# Designing an antibody against a MIP18 family-like protein

The target is a MIP18 family-like domain-containing protein from the Parcubacteria group.

Target sequence: MLQLSDLLSRFKGISNTEKIKKEVAGQEITTIIGVPVTYQQIAISKNTLILKVQPIIKSEVMLKKEELLQKIKNIPGLEHITSIQ

Starting antibody Fv, numbered sequentially along each chain: VH: DVQLQESGPSLVKPSQTLSLTCSVTGDSVSSDGWSWIRKFPGNRLEYMGYVAIFGKPVYNPSLKSRISITRDTSKNQYYLDLNSVTTEDTATYYCANARGRYWGQGTLVTVSA VL: DIVLTQSPATLSVTPGNSVSLSCRASQSVDIFLHWYQQKSHESPRLLIKYAYMSLSGIPSRFRGRGRGTRFRLSINSVETEDFGMYFCQQFNQHPFTFGGGTKLEIK

Folding the sequences together gives this model.
């Protein structure tokens, strides 16, 4: 698994590294669930990933929470995530 | 580790339905998104579509009226059905997880009278 | 559909020399571009994701760069095991599309 520091060093000249992390996370999650998730809909609080999505999508996420967490831990910068809200 | 294996006919007649199976080991078919990709003679690759973790399919619009991707959690398999095939559907078909990390070995399907 | 144009179609190189492969998108795909390697009789192998990120186990001689519409894959000091096809793939929007490929062959 690539470390986040390696990713950030390759994006030299990019103005917002936190935005890049959320863009990558958003695209990974979008592909897994088949519903668009933008960087603005993602917040990270300690070990928790917060998805700002419509209630019906949130319900499906929570039904598949454990499966999603296993896939999310393989996303660079999210290896420490243990919960989804 | 995750492994994928395509199975199905190697020869299909024009106008018939091409049906392929991907058998998944090392992960649950209900725990990821799963895709079909094909490679035509001449090395052109086409992303046909995938079924997302929630069960929703996402199809290439060029195939929308002909394609179906479904899954069976009890067999840990997912499927491609491509209707009304022509010789232009001759290709090597690959199953893969939707993010492209794990691929099957590919299976050549020839469409010929 | 987003068209990815790879050039050159064929690149002949002597092992030990360095090469750079080009992928140009018909519209911006931001960083949402993968590079795959495919050797004869094998499945595609994901080398680089998000334009820059090498997967674990990929030799450091493979480097990706670019954003938007212009992308490159560099291979420093090409080894004999590197010969084969290289494809770029965008996943910015559906349908996901592939480039036509660059064949890397021994000179």
């Amino acid at each position: 698994m690539l470390q986040l520091s390696d990713l950030l060093s390759r994006f030299k000249g990019i103005s917002n590294t936190e935005k890049i992390k959320k863009e990558v996370a958003g695209q990974e999650i979008t592909t897994i669930i088949g519903v668009p998730v933008t960087y603005q809909q993602i917040a990270i609080s300690k070990n928790t990933l917060i998805l700002k999505v419509q209630p019906i999508i949130k319900s499906e996420v929570m039904l598949k929470k454990e499966e999603l967490l296993q896939k999310i831990k393989n996303i660079p910068g999210l290896e420490h995530i243990t919960s989804i809200q | 580790d995750v492994q994928l294996q395509e199975s199905g006919p190697s020869l299909v007649k024009p106008s018939q339905t091409l049906s392929l199976t991907c058998s998944v080991t090392g992960d649950s078919v209900s725990s990821d998104g799963w895709s079909w990709i094909r490679k035509f003679p001449g090395n052109r690759l086409e992303y046909m579509g995938y079924v997302a973790i929630f069960g929703k399919p996402v199809y290439n619009p060029s195939l929308k009226s002909r394609i179906s991707i479904t899954r069976d959690t009890s067999k840990n398999q997912y499927y491609l059905d491509l209707n009304s095939v022509t010789t232009e559907d001759t290709a090597t078909y690959y199953c893969a997880n939707a993010r492209g990390r794990y691929w099957g070995q590919g299976t050549l399907v020839t469409v010929s009278a | 559909d987003i068209v990815l144009t790879q050039s050159p179609a064929t690149l002949s190189v002597t092992p030990g020399n360095s090469v750079s492969l080009s992928c140009r998108a018909s519209q911006s795909v931001d960083i949402f571009l993968h590079w795959y390697q495919q050797k004869s009789h094998e499945s595609p192998r994901l080398l680089i994701k998000y334009a820059y990120m090498s997967l674990s186990g990929i030799p450091s001689r493979f480097r990706g760069r670019g954003r938007g519409t212009r992308f490159r894959l560099s291979i420093n000091s090409v080894e004999t095991e590197d010969f084969g096809m290289y494809f770029c793939q965008q996943f910015n929007q559906h349908p996901f599309t592939f480039g036509g490929g660059t064949k890397l062959e021994i000179k």

All structures and binding changes here are computed predictions, not laboratory measurements.

## The heavy chain around target residues 31 to 33

The first step is heavy-chain A52F, and its predicted effect on binding is strongly unfavorable. Ala52, in CDR-H2, rests against the target's Ile33, but with phenylalanine there the antibody cannot be placed reliably. The likely reason is that a methyl group fits where an aromatic ring cannot. The starting design remains the current lead.

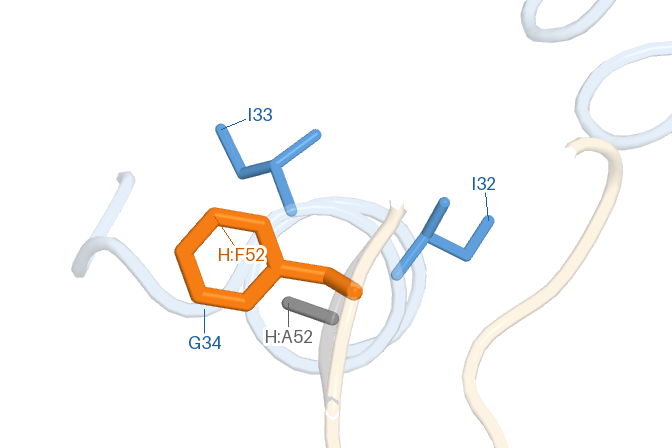
Heavy-chain A52F laid onto the earlier pose near target Ile32, Ile33 and Gly34, with the old side chain gray, the new one orange and target residues blue. Throughout, dashed lines are the polar contacts of just the one model drawn; the text counts only contacts that most of the models share.

If heavy-chain G33A goes ahead, the current lead is predicted to be outperformed. Gly33, in CDR-H1, only grazes the target's Ile32, while alanine settles against it. The added methyl probably fills a small hydrophobic gap, outweighing a lost hydrogen bond between light-chain Ser54 and target Arg10. G33A is carried forward.

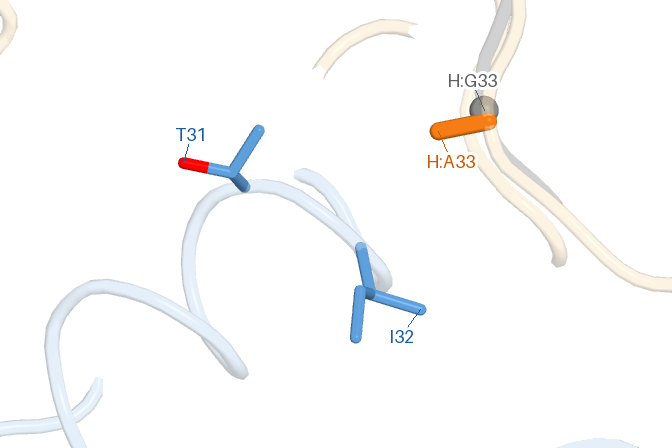
Heavy-chain G33A beside target Thr31 and Ile32.

Next comes heavy-chain A98N, with a computed verdict of strongly destabilizing for binding. Ala98, in CDR-H3, hardly reaches the target's Thr31; asparagine presses against it and hydrogen-bonds to its backbone. However, heavy-chain Arg99 leaves Thr31 and crowds the like-charged target Lys71, and heavy-chain Ile53 loses target Leu68. The new bond seems to cost more in displaced neighbors than it returns, so Ala98 stays.

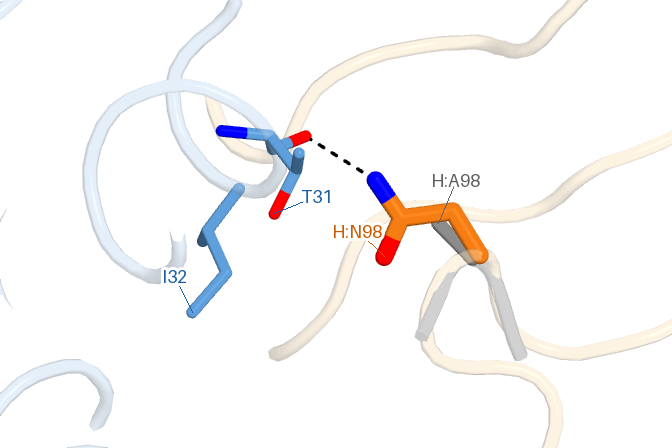
Heavy-chain A98N beside target Thr31 and Ile32.

Heavy-chain A52L/light-chain F32L, applied to the current lead, yields a far looser predicted binder. Heavy-chain Ala52 had touched target Ile33, and light-chain Phe32, in CDR-L1, had covered target Glu23 and Gln27. The variant has no dependable placement. Crowding at heavy-chain position 52 would echo the first step, but the pair cannot separate the two effects, and neither substitution is kept.

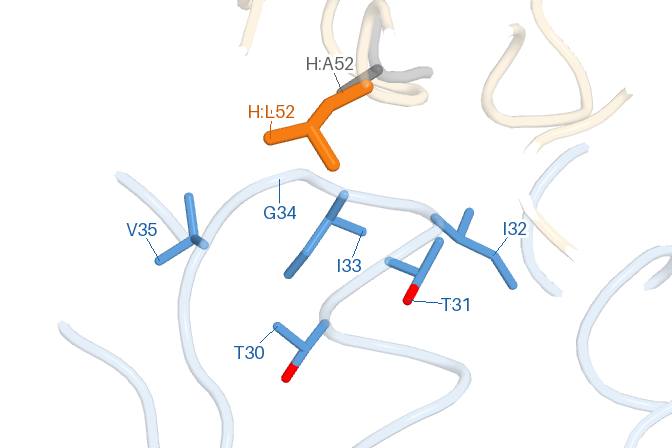
Heavy-chain A52L laid onto the earlier pose, alongside target Thr30 through Val35.

## The light-chain loops and their heavy-chain neighbors

With light-chain Y52F, binding is expected to stay level with the current lead. Tyr52, in CDR-L2, lies against target Leu7, Arg10 and Phe11. Without the hydroxyl, the ring gives up Arg10 and adds Leu4 and Leu8, a greasier setting that suits phenylalanine. Contacts with target Leu68 and Pro76 disappear elsewhere, perhaps offsetting this, and the lead is unchanged.

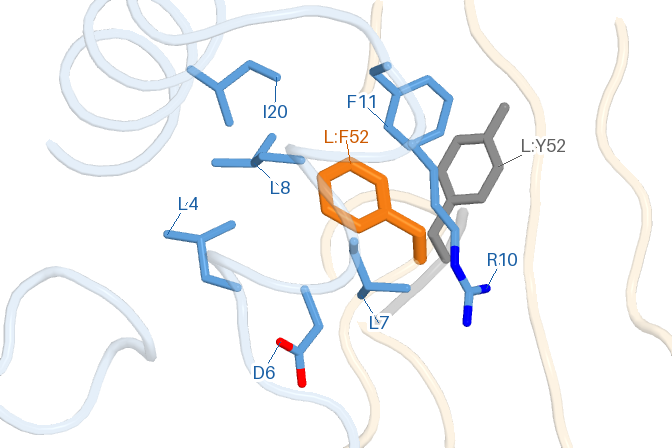
Light-chain Y52F among target Leu4, Leu7, Leu8, Arg10 and Phe11.

The light-chain D30Y/Y52F variant is predicted to bind the target better. Asp30, in CDR-L1, holds a negative charge near the target's Glu23, whereas tyrosine lies against that glutamate and hydrogen-bonds to it. Light-chain Phe52 here merely brushes target Ile20. Since Y52F alone was neutral, the gain probably comes from turning repulsion into attraction at position 30. Both substitutions enter the current lead.

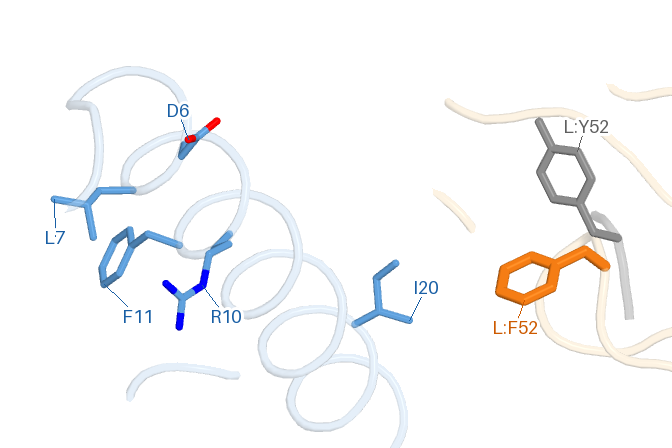
Light-chain Y52F with target Leu7, Arg10, Phe11 and Ile20.

For heavy-chain Y50E/light-chain F52L, the predicted effect is strongly unfavorable. Heavy-chain Tyr50, in CDR-H2, leans on target Thr31 and hydrogen-bonds to its backbone; glutamate does almost nothing there. Light-chain Leu52 reaches target Leu7 and Phe11, but heavy-chain Lys56 loses its bond to the backbone of target Gly34. Losing the tyrosine is the plausible culprit, though it is not tested alone. The pair is dropped.

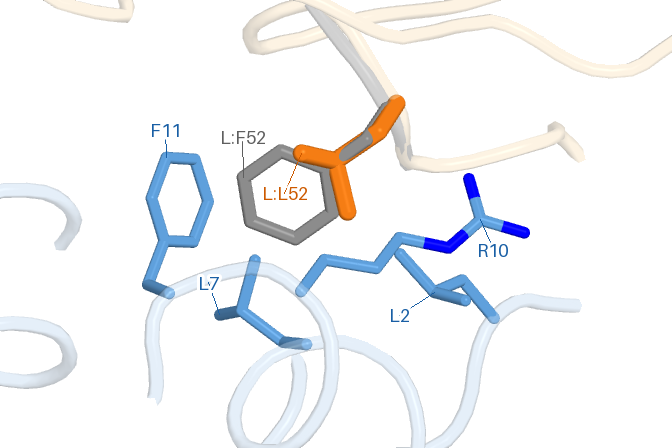
Light-chain F52L near target Leu7, Arg10 and Phe11, with the old binder laid onto the new pose.

Should light-chain F91R go in, the current lead is expected to be surpassed. Phe91, in CDR-L3, rests on target Gln27 and makes a backbone hydrogen bond to it, and arginine retains only the bond. The benefit appears indirect. Light-chain Lys49 gains a salt bridge to target Glu28, heavy-chain Arg99 moves from target Lys71 to nestle against Glu28, and heavy-chain Phe54 reaches target Leu68. F91R is carried forward.

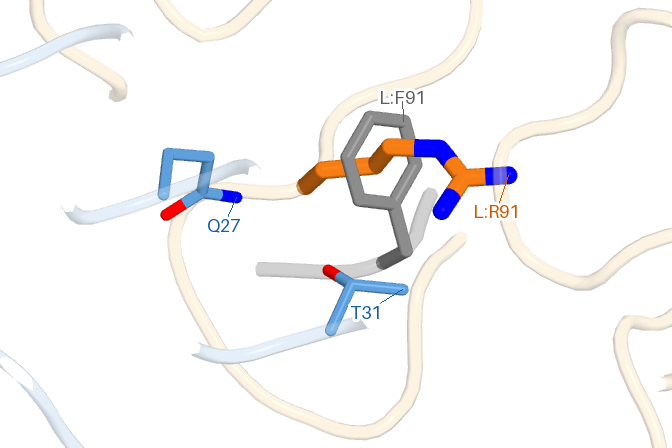
Light-chain F91R beside target Gln27 and Thr31.

## The two helical faces and the loops that meet them

The computed verdict on heavy-chain S31W/light-chain F32Y is destabilizing. In CDR-H1, tryptophan adds target Lys64 to the serine's contact with Glu67, while light-chain Tyr32 keeps target Gln27 but loses Glu23. The antibody shifts, breaking hydrogen bonds from heavy-chain Ser30 to target Lys64 and from heavy-chain Tyr50 to target Thr31. Extra bulk may be levering it out of place, but neither substitution can be singled out, and neither is kept.

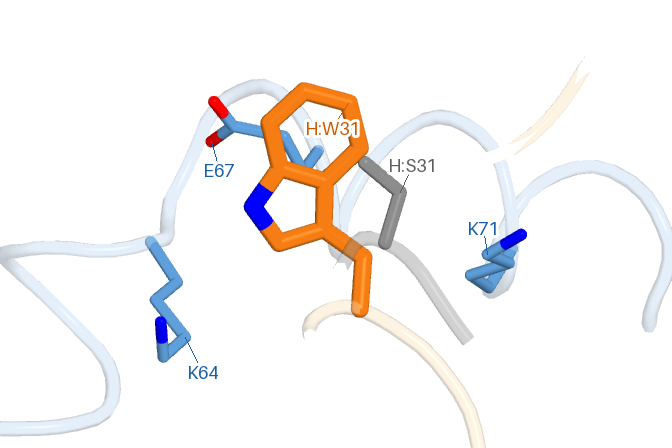
Heavy-chain S31W near target Lys64, Glu67 and Lys71.

Putting heavy-chain F54P into the current lead gives a looser predicted binder. Phe54, in CDR-H2, spans target Ile33, Glu60, Val61, Lys64 and Leu68, of which proline reaches only Ile33. The salt bridge from heavy-chain Asp32 to target Lys71 also breaks. Proline is probably too compact for this patch and may bend the loop, so Phe54 stays.

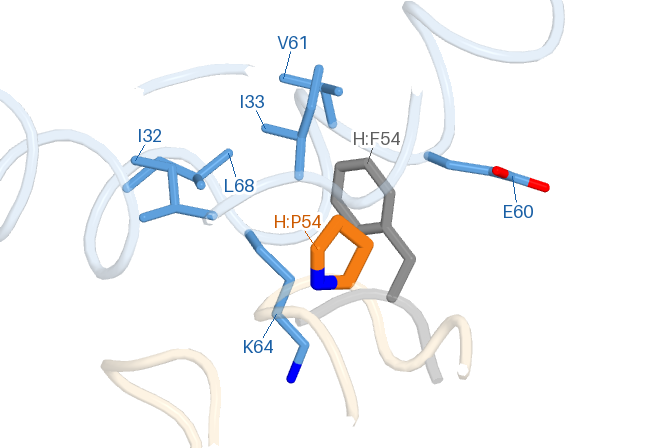
Heavy-chain F54P with target Ile33, Glu60, Val61, Lys64 and Leu68.

Once heavy-chain I53V/light-chain N92S is introduced, predicted binding holds about level. In CDR-H2, valine preserves isoleucine's backbone hydrogen bond to target Ile32 and its contacts with Ile32, Lys64 and Leu68, giving up only Ile33. In CDR-L3, serine skims target Gln27 just as asparagine did. A slightly smaller branched hydrophobe appears sufficient at heavy-chain position 53, but the current lead stands.

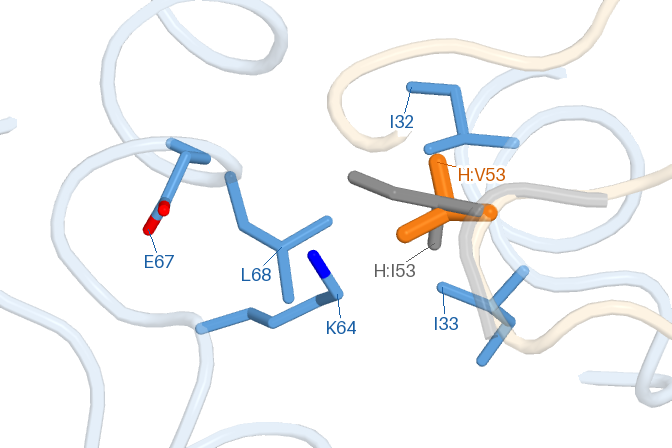
Heavy-chain I53V among target Ile32, Ile33, Lys64 and Leu68.

The heavy-chain F54Y variant is modelled as binding worse. Tyrosine gains hydrogen bonds to the backbone of target Glu60 and Val61, yet loses phenylalanine's nonpolar contacts with Val61 and Leu68. Heavy-chain Ile53 also parts from Leu68. Together with the proline result, this suggests that snug hydrophobic coverage matters more here than polar bonds. Phe54 is retained.

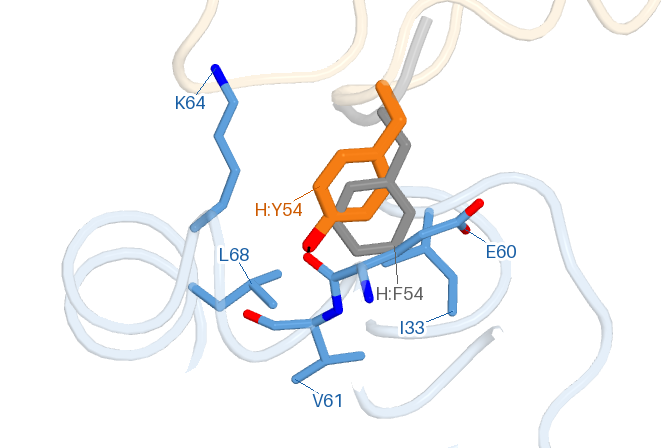
Heavy-chain F54Y with target Ile33, Glu60, Val61, Lys64 and Leu68.

Light-chain F52W has a neutral predicted effect. In the current lead, Phe52 sits against target Leu7, Leu8 and Phe11, while tryptophan makes no consistent contact. A repulsion between light-chain Arg63 and target Arg10 also goes away. Either that compensates or this patch contributes little, and the lead does not change.

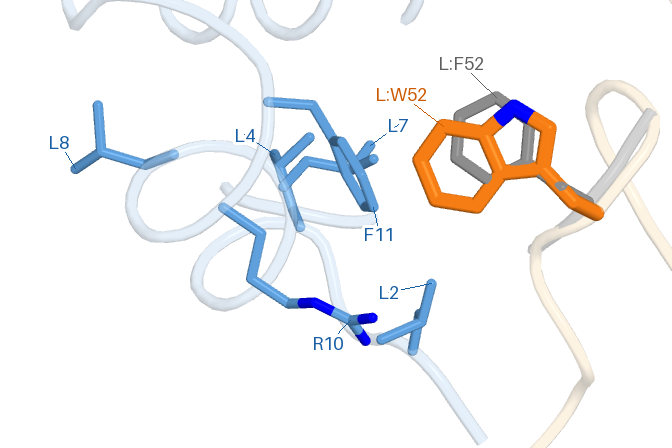
Light-chain F52W near target Leu7, Leu8, Arg10 and Phe11.

If light-chain F32L is made alone, the current lead is expected to remain the better binder. Leucine keeps target Gln27 but no longer reaches Glu23, and light-chain Tyr30 loses both its hydrogen bond and its close fit with that glutamate. Phe32 therefore seems to support its neighbor, and it stays. This loss is milder than that of the earlier A52L/F32L pair, pointing to heavy-chain A52L as an added burden, although the background differs.

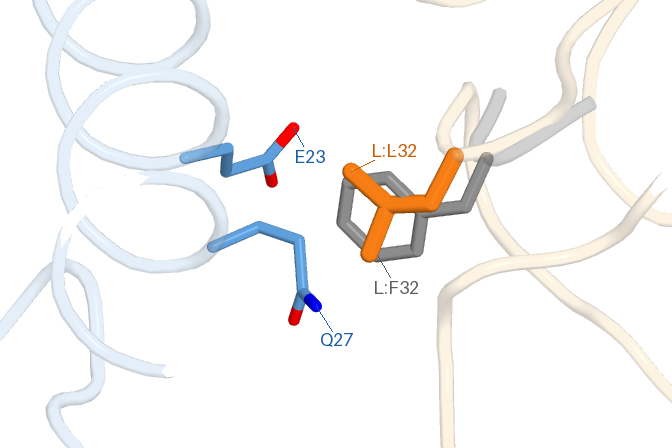
Light-chain F32L beside target Glu23 and Gln27.

Heavy-chain I53D draws a computed verdict of strongly destabilizing. Ile53 hydrogen-bonds backbone to backbone with target Ile32 and nests among Ile32, Ile33, Lys64 and Leu68. With aspartate, no trustworthy complex emerges. Burying a charge in this mostly hydrophobic site is probably too costly even with a lysine nearby, and the substitution is discarded.

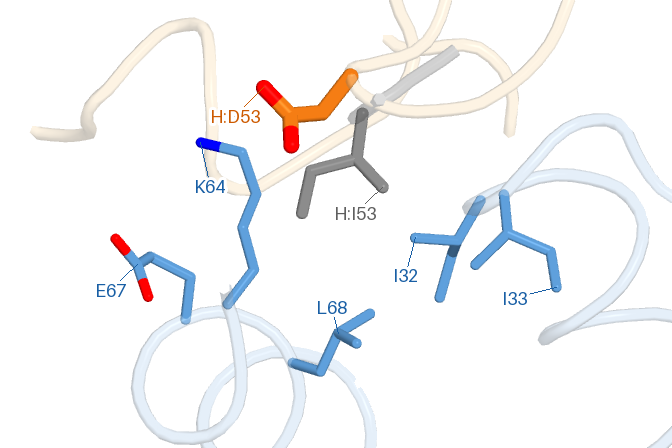
Heavy-chain I53D laid onto the earlier pose among target Ile32, Ile33, Lys64 and Leu68.

## What this target wants

The best design combines heavy-chain G33A with light-chain D30Y/Y52F/F91R. It is predicted to bind far better than the starting antibody, with a confidently modelled interface.

Final sequence: VH: DVQLQESGPSLVKPSQTLSLTCSVTGDSVSSDAWSWIRKFPGNRLEYMGYVAIFGKPVYNPSLKSRISITRDTSKNQYYLDLNSVTTEDTATYYCANARGRYWGQGTLVTVSA VL: DIVLTQSPATLSVTPGNSVSLSCRASQSVYIFLHWYQQKSHESPRLLIKYAFMSLSGIPSRFRGRGRGTRFRLSINSVETEDFGMYFCQQRNQHPFTFGGGTKLEIK

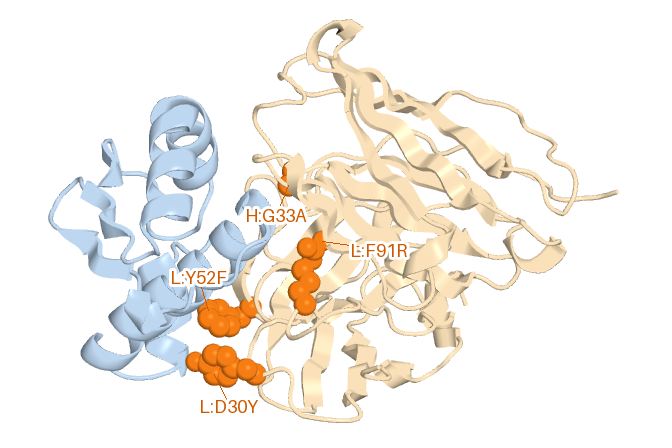
The final complex, with the target pale blue, the antibody pale orange and side chains that differ from the start as orange spheres.

The predictions favor a close, mostly nonpolar heavy-chain fit around target Thr31, Ile32, Ile33 and Leu68. That means alanine at heavy-chain positions 33, 52 and 98, a branched hydrophobe at 53, phenylalanine at 54 and probably tyrosine at 50. Salt bridges flank this core, from heavy-chain Asp27 and Asp32 to target Lys71, and from heavy-chain Arg99 and light-chain Lys49 to target Glu28.

On the light chain, they favor Tyr30 and Phe32 against target Glu23, and Arg91 beside target Gln27, while position 52 accepts several aromatics. They disfavor bulk at heavy-chain position 52, an acid at heavy-chain 53 or facing target Glu23, and new hydrogen bonds that come at the expense of existing packing.